The nanobody covers a mostly helical face of a nucleotide-binding universal stress protein of the UspA family, from Helcobacillus massiliensis. The surface takes in two helical stretches and the loop and strand that follow them, mixing exposed hydrophobic side chains with charged ones. All structures and outcomes here are computed predictions, and none has been tested at the bench.

Target sequence: MAVVAAYAPGEQGDAALRAAVREAHQRQSDLVIISHAYHHPDHGLTHAERAEATRALHRIAAGFSPEIRRYLESLELVIDESSDINVGDRLNEIAERRGAELLIVGLRRKSLTGKLNLGQAVRKLILGAPCPVLVVKPDEVSAA

Starting nanobody: EVQLVESGGGLVQAGGSLRLSCVASGITFDFKFAAWYRQPPGNERDWVATINNSNTYYADSVKGRFTVSRDNAKNTLYLQMNSLEPEDTATYYCWDVLLAIWGQGTLVTVSS

The two are predicted to dock like this:
């Protein structure tokens, strides 16, 4: 059984990642972090974007206890470089193969309005998920 | 107190190779989820490579030239750097998720 999180760069990704670490540790489940590489028409796939989940984990690891960090040693990081499948469907496929008990995804704010945005990929993920989905809002405390 | 100790840096001509090593001082330690970073002079640390279980991942600027690996029998994390370029000049650091500490680093200088 696994907690599976979809990581995207930004505050929504960090929030999803923190939630995933805590949920997996509390459940004593496997932890799978999926980072989907974005295909840019002009630049192709970049490893900076492919490894953003790793950088986020390294950035936030010091904030976890040694017990949680030891747990993180066994997490599975998946860099999905497929460009021919809808991201939501791809995430659900991976979640099913891993026997996910929980799928975690963050919501992104639209930069112009600040409103939360589900996006087509998240909508497809929620509708097709093989397990409960935890949708994590971006951190609101940045105004402090 | 446990420390990460990087070694193998030095001065090398462009096109040359170096192999960096990282160990955790004073303990037997397997690098299960570890990474290499580098800090060019006057810049922030930048990600280079990650090893997680049997998977490896690389920054675009080093893919095909650098290889991260580990040898559990020697409890050592490695970075093999081939086809070095002047832009690879930096202090190189290893990092491990469990230890969550930085070492002193090892300086790599690539000359034209």
């Amino acid at each position: 059984m696994a907690v599976v999180a979809a990581y995207a760069p930004g505050e929504q990704g960090d929030a999803a990642l923190r939630a995933a670490v805590r949920e997996a540790h509390q459940r004593q489940s496997d932890l799978v972090i999926i980072s989907h590489a974005y295909h840019h028409p002009d630049h192709g796939l970049t490893h900076a974007e492919r490894a953003e989940a790793t950088r986020a984990l390294h950035r936030i690891a010091a904030g976890f206890s040694p017990e949680i960090r030891r747990y993180l040693e066994s997490l599975e990081l998946v860099i999905d470089e497929s460009s021919d499948i809808n991201v939501g469907d791809r995430l659900n496929e991976i979640a099913e193969r891993r026997g996910a008990e929980l799928l975690i995804v963050g919501l992104r704010r639209k930069s112009l309005t600040g409103k939360l945005n589900l996006g087509q990929a998240v909508r497809k993920l929620i509708l097709g998920a093989p397990c409960p989905v935890l949708v994590v809002k971006p951190d609101e405390v940045s105004a402090a | 107190e446990v420390q990460l100790v990087e070694s193998g840096g030095g001065l090398v001509q462009a096109g040359g190779s170096l192999r960096l090593s990282c160990v955790a001082s004073g303990i037997t330690f397997d690098f299960k989820f570890a990474a290499w970073y580098r800090q060019p002079p006057g810049n922030e640390r930048d990600w280079v490579a990650t090893i997680n279980n049997s998977n490896t991942y690389y920054a675009d600027s080093v893919k095909g030239r650098f290889t991260v690996s580990r040898d559990n029998a020697k409890n050592t994390l490695y970075l093999q750097m081939n086809s070095l370029e002047p832009e690879d000049t930096a202090t190189y650091y290893c990092w491990d998720v469990l230890l969550a500490i930085w070492g002193q680093g090892t300086l790599v200088t690539v000359s034209s």

Residues are numbered sequentially along each chain, without an antibody numbering scheme. Each step is compared with the reference, the best design so far, which at first is the starting nanobody.

Step 1 changes alanine 100 to valine in CDR3, and predicted binding stays about the same. Ala100 rests against the target's Arg69, and the larger valine keeps that contact while also reaching Ala62. Elsewhere, the binder's Asp60 loses touch with the target's His47. There seems to be room for a branched side chain, but filling it brings no net gain here, and the reference is unchanged.

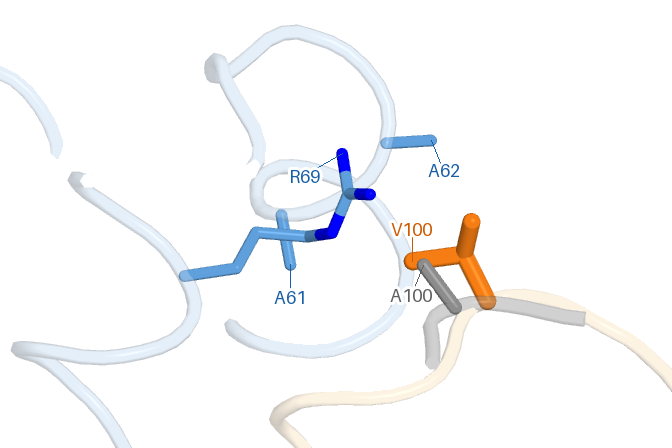
Alanine 100 to valine beside target Ala61, Ala62 and Arg69, with the old side chain in gray, the new one in orange and target residues in blue. Here and below, any dashes link polar atoms that lie close in one sampled model; the discussion ignores those that don't recur across predictions.

Step 2, phenylalanine 33 to serine in CDR1, is predicted to weaken binding sharply. Phe33 lies against the target's Leu57 and Leu75, whereas the serine variant has no reliable binding pose. A small polar side chain probably leaves this hydrophobic patch uncovered. The reference keeps its phenylalanine.

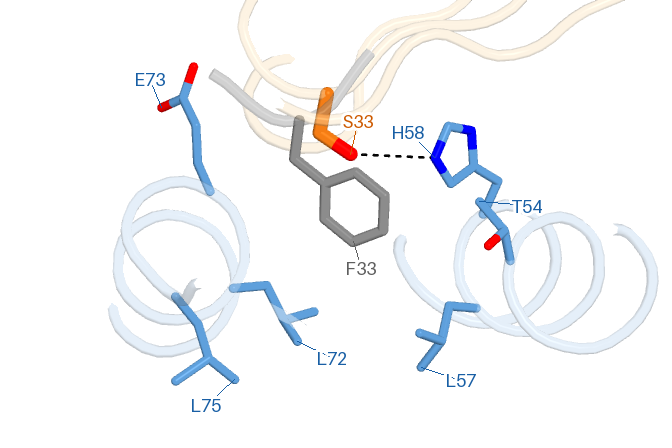
Phenylalanine 33 to serine, with target Thr54, Leu57, His58, Leu72, Glu73 and Leu75.

Step 3 changes alanine 35 to asparagine in CDR1. The variant is predicted to bind worse and is set aside. Ala35 only grazes the target's His58, and with asparagine the complex cannot be placed with confidence. So faint a contact explains little, though the longer amide may crowd the space where the binder's Tyr37 and Trp95 meet that histidine.

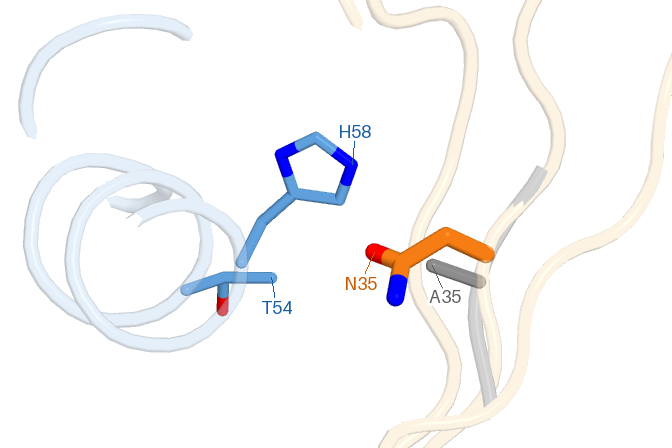
Alanine 35 to asparagine, near target Thr54 and His58.

Step 4 combines lysine 32 to arginine in CDR1, tyrosine 58 to histidine in CDR2 and valine 97 to aspartate in CDR3. Together they are predicted to diminish binding greatly, and none is kept. In the reference, Lys32 lies against the target's Glu73, Val97 meets Leu72 and Glu73, and the binder's Tyr58 has no consistent partner. The variant yields no dependable pose. An aspartate between a leucine and a glutamate is a chemically poor match, but its effect cannot be separated from the other substitutions.

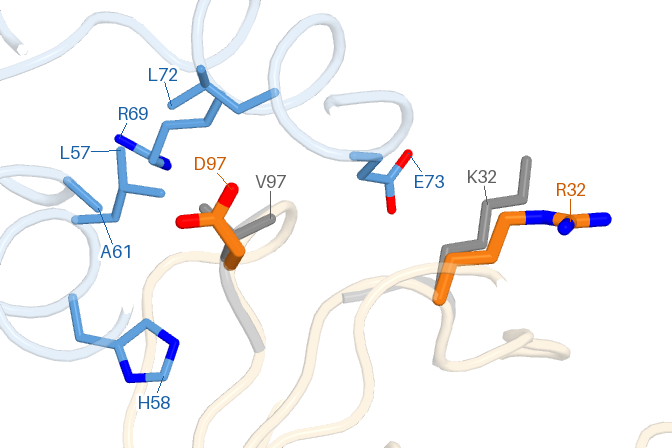
Valine 97 to aspartate and lysine 32 to arginine, overlaid on the reference pose with target Leu57, His58, Ala61, Arg69, Leu72 and Glu73.

Step 5 pairs lysine 32 to tyrosine with tyrosine 58 to leucine, and this design is predicted to bind far worse. Its placement on the target is uncertain. Tyrosine removes the positive charge that Lys32 offers the target's Glu73, although charge cannot explain the previous step, where arginine preserved it. Both steps also replace the binder's Tyr58, which might support the nanobody's own structure. The reference stands.

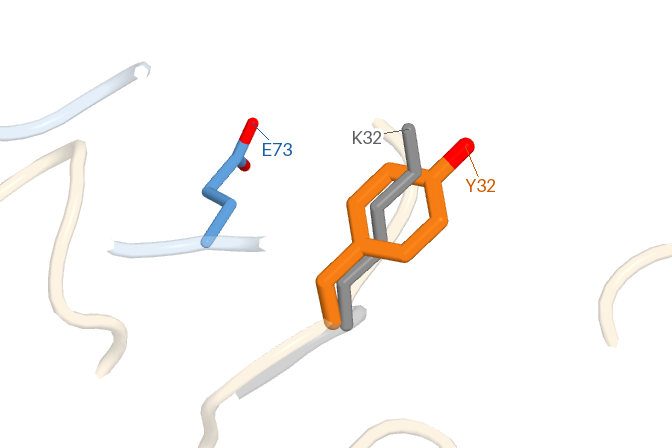
Lysine 32 to tyrosine, overlaid on the reference pose beside target Glu73.

Step 6 takes leucine 98 to aspartate and alanine 100 to valine, both in CDR3. The pair is predicted to weaken binding severely and is dropped. Leu98 lies across the target's Arg69, Arg70 and Glu73, and its backbone hydrogen-bonds to Arg69; no convincing pose survives the change. Since valine alone was neutral in step 1, aspartate is the likely cause. The arginines might seem to invite an acid, but leucine probably uses their hydrocarbon stems, and Glu73 would repel a carboxylate.

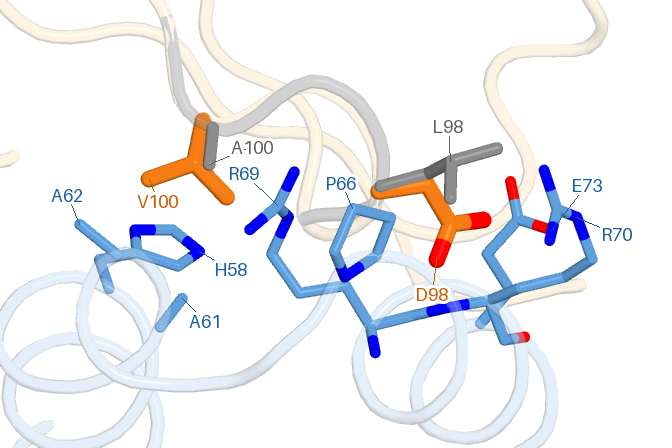
Leucine 98 to aspartate and alanine 100 to valine, overlaid on the reference pose with target His58, Ala61, Ala62, Pro66, Arg69, Arg70 and Glu73.

Step 7 changes threonine 50 to tyrosine in CDR2, along with leucine 99 to tyrosine and alanine 100 to glutamate in CDR3. A much weaker binder is predicted, so the reference holds. Thr50 sits against the target's Thr54, while Ala100 touches Arg69 and Leu99 just brushes it. The variant has no well-defined pose. A ring may be too bulky at position 50, and any attraction between glutamate and Arg69 does not rescue the combination, but no single cause is isolated.

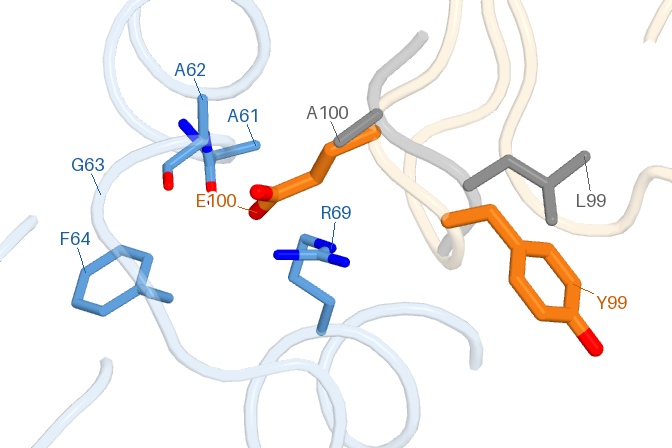
Alanine 100 to glutamate and leucine 99 to tyrosine, overlaid on the reference pose with target Ala61, Ala62, Gly63, Phe64 and Arg69.

Step 8 joins phenylalanine 33 to isoleucine with alanine 59 to proline in CDR2. Predicted binding diminishes steeply, and neither substitution goes forward. Phe33 covers the target's Leu57 and Leu75, and Ala59 scarcely reaches His47; the variant cannot be positioned reliably. Isoleucine is hydrophobic but lacks the reach and flat face of a ring, which may matter here. Proline could also strain the backbone.

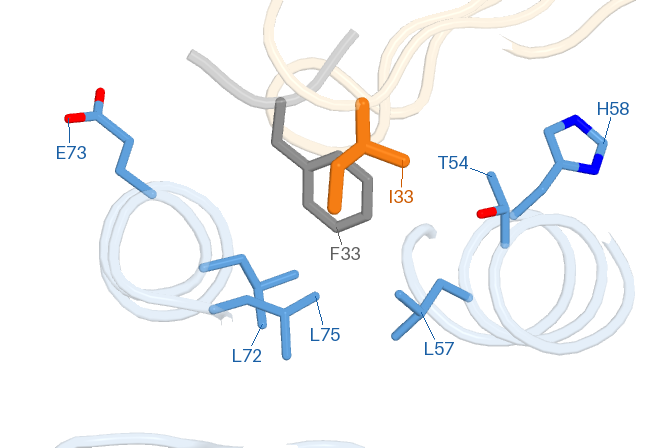
Phenylalanine 33 to isoleucine, with target Thr54, Leu57, His58, Leu72, Glu73 and Leu75.

Step 9 makes the substitutions tyrosine 57 to histidine and tyrosine 58 to valine in CDR2, plus alanine 100 to phenylalanine. The result is predicted to bind much worse and is not retained. The binder's Tyr57 hydrogen-bonds to the backbone of the target's Leu77 and leans on Leu77 and Ile79, and the shorter histidine may not span that gap. Phenylalanine could overfill the space beside the target's Arg69, and the binder's Tyr58 is again missing. Without a trustworthy pose, these possibilities remain unresolved.

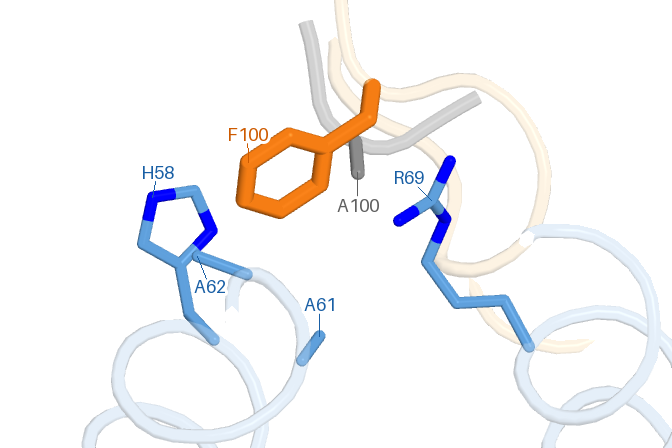
Alanine 100 to phenylalanine, with target His58, Ala61, Ala62 and Arg69.

Step 10 changes phenylalanine 33 to tyrosine and valine 97 to phenylalanine. The pair is predicted to strengthen binding and becomes the reference. Tyr33 hydrogen-bonds to the target's His58 and contacts His58, Glu73 and Leu77, where Phe33 lay on Leu57 and Leu75. Phe97 keeps valine's contact with Leu72, gives up Glu73 and extends to Leu57, Ala61 and Arg69. The rings appear to share the work, one finding a polar partner while the other covers the hydrophobic patch between the helices.

Around them, the binder's Asn53 gains a hydrogen bond to the backbone of the target's Glu73, Asn55 gains one to Glu76, and Ala100 reaches Ala62. The binder's Tyr57 loses contact with the target's Ile79.

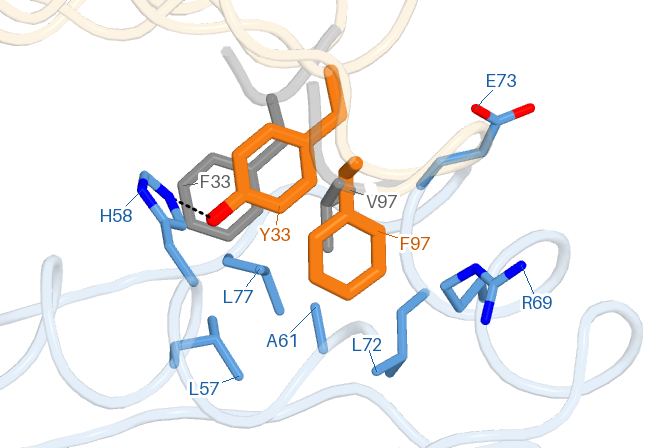
Phenylalanine 33 to tyrosine and valine 97 to phenylalanine, with target Leu57, His58, Ala61, Arg69, Leu72, Glu73 and Leu77.

Step 11, leucine 98 to asparagine, is predicted to diminish binding heavily. The leucine's contacts with the target's Arg69, Arg70 and Glu73 give way to an uncertain pose. Asparagine is uncharged and similar in size, so charge repulsion is probably not the whole story of step 6. Both results suggest a need for nonpolar surface here, and Leu98 stays.

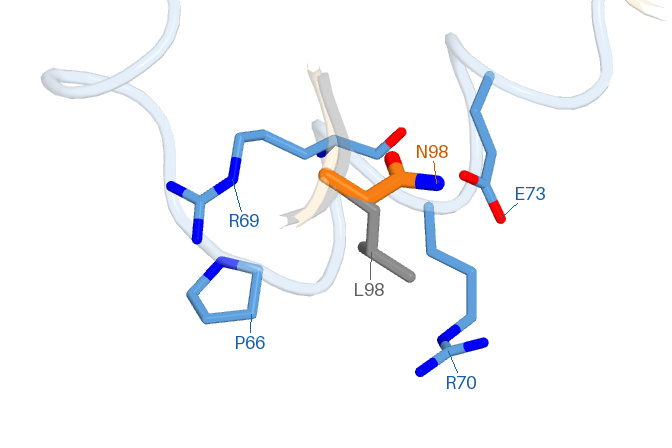
Leucine 98 to asparagine, overlaid on the reference pose with target Pro66, Arg69, Arg70 and Glu73.

Step 12 returns tyrosine 33 to phenylalanine, which is predicted to weaken binding greatly. The ring still touches the target's Leu77 and also meets Leu57, but loses Glu73 and both the contact and the hydrogen bond with His58. The new hydrogen bonds from the binder's Asn53 and Asn55 disappear, as does Trp47's contact with the target's Thr54. Only a hydroxyl has been removed, so with Phe97 present that group appears to hold the wider interface in register. Tyr33 remains in the reference.

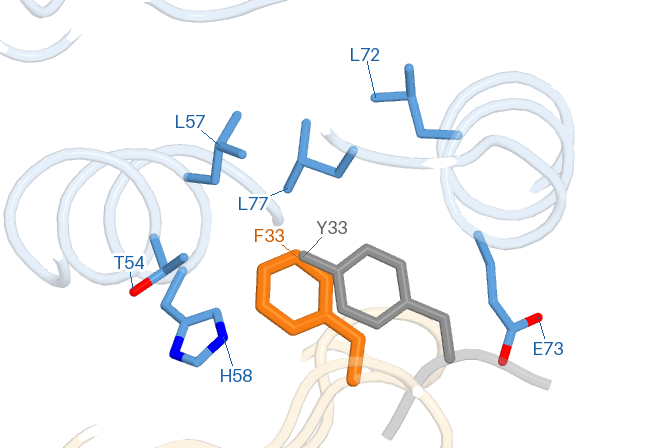
Tyrosine 33 to phenylalanine, with target Thr54, Leu57, His58, Leu72, Glu73 and Leu77.

Step 13 tries alanine 100 to valine on the current reference. It is predicted to boost binding and is carried forward. Valine touches the same target residues as alanine, Ala62 and Arg69, so the visible changes lie elsewhere. The binder's Trp47 meets the target's Arg55, Tyr57 hydrogen-bonds to the backbone of Ile79, and Phe97's backbone bonds to Arg69, while Asn55 loses its bond to Glu76. The substitution was neutral in step 1, which suggests that its extra bulk pays off once Tyr33 and Phe97 have reshaped the fit.

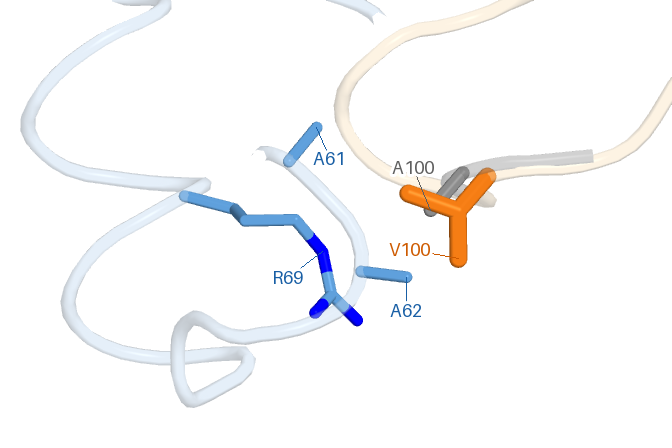
Alanine 100 to valine, with target Ala61, Ala62 and Arg69.

Step 14 combines alanine 35 to serine with asparagine 52 to histidine and asparagine 53 to lysine in CDR2. This design is predicted to bind better and takes over as the reference. Asn52 touched the target's Leu77 and bonded to its backbone; His52 instead bonds to the backbone of Leu72 and lies against Leu75 and Leu77. Lys53 trades asparagine's bonds to the backbone of Glu73 and Leu75 for one to the backbone of Ser74, rests on that serine and forms a salt bridge with Glu76. Ser35, like alanine, only skims the target's His58.

The binder's Phe97 gains contact with the target's His58, while Tyr33 loses contacts with Leu57 and Glu73, and Ser54 loses a hydrogen bond to Glu76. A ring beside leucines and a lysine beside a glutamate are plausible benefits, but the credit belongs to the set.

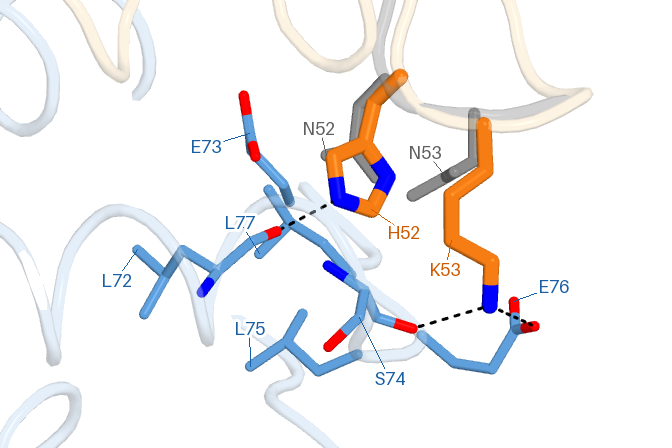
Asparagine 52 to histidine and asparagine 53 to lysine, with target Leu72, Glu73, Ser74, Leu75, Glu76 and Leu77.

Step 15 changes tyrosine 33 to tryptophan, phenylalanine 97 to threonine and valine 100 to glycine. Binding is predicted to be far weaker, and the reference is kept. The variant has no credible pose. Tryptophan lacks the hydroxyl that bonds to the target's His58, threonine is unlikely to stretch from His58 and Ala61 to Arg69 and Leu72, and glycine offers no side chain to Ala62 or Arg69. Any or all of these could contribute.

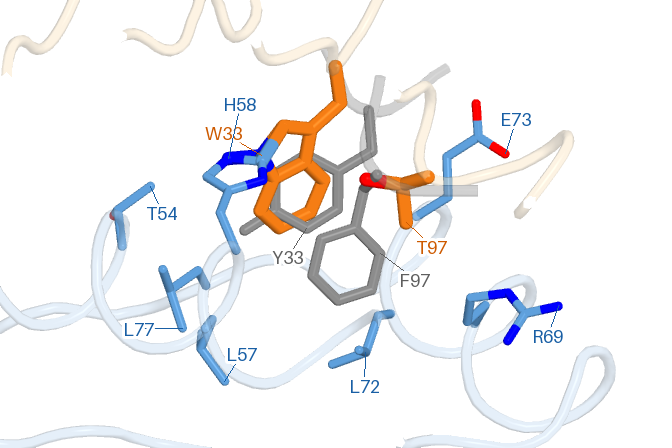
Tyrosine 33 to tryptophan and phenylalanine 97 to threonine, with target Thr54, Leu57, His58, Arg69, Leu72, Glu73 and Leu77.

The best design overall comes from step 14 and carries Tyr33, Ser35, His52, Lys53, Phe97 and Val100. It is predicted to bind far better than the starting nanobody, with a confidently modelled interface.

Final nanobody: EVQLVESGGGLVQAGGSLRLSCVASGITFDFKYASWYRQPPGNERDWVATIHKSNTYYADSVKGRFTVSRDNAKNTLYLQMNSLEPEDTATYYCWDFLLVIWGQGTLVTVSS

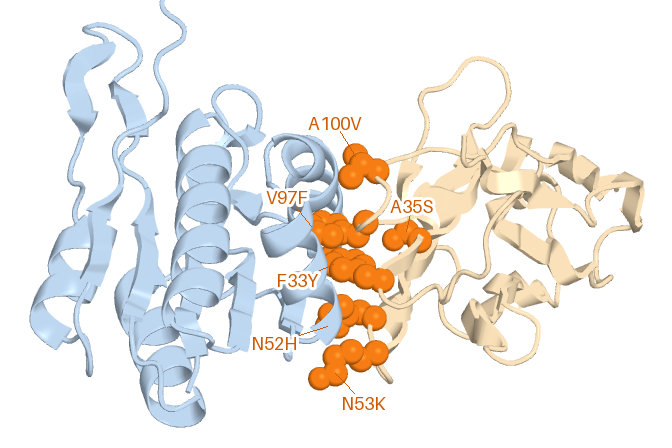
The final complex, with the target in pale blue, the binder in pale orange and side chains that differ from the start as orange spheres.

The predictions favor a binder that surrounds the target's His58 with aromatic residues. Tyrosine at 33 and the framework's Tyr37 supply hydrogen bonds, while Trp95 and Phe97 lie against it. In CDR3, they favor nonpolar cover for the target's Arg69: phenylalanine at 97, leucine at 98 and, in that company, valine at 100. Along the target's loop and strand, the preferred combination has His52, Lys53 and Tyr57 bonding to exposed backbone, with the lysine also pairing with Glu76. The framework adds Trp47 against the target's Ala51, Thr54 and Arg55, and Asp46 in a salt bridge with Arg55.

The predictions disfavor shrinking position 33 or removing its hydroxyl, placing aspartate or asparagine at 98, and enlarging 35 to asparagine. Replacing the binder's Lys32 or Tyr58, or adding acids at 97 or 100, fares badly only in combinations, so those warnings are less certain. Like charges still lie close where the binder's Asp60 faces the target's Glu49 and Glu81, Lys63 faces Arg50 and Asp96 faces Glu73, and whether relieving them would help is untested.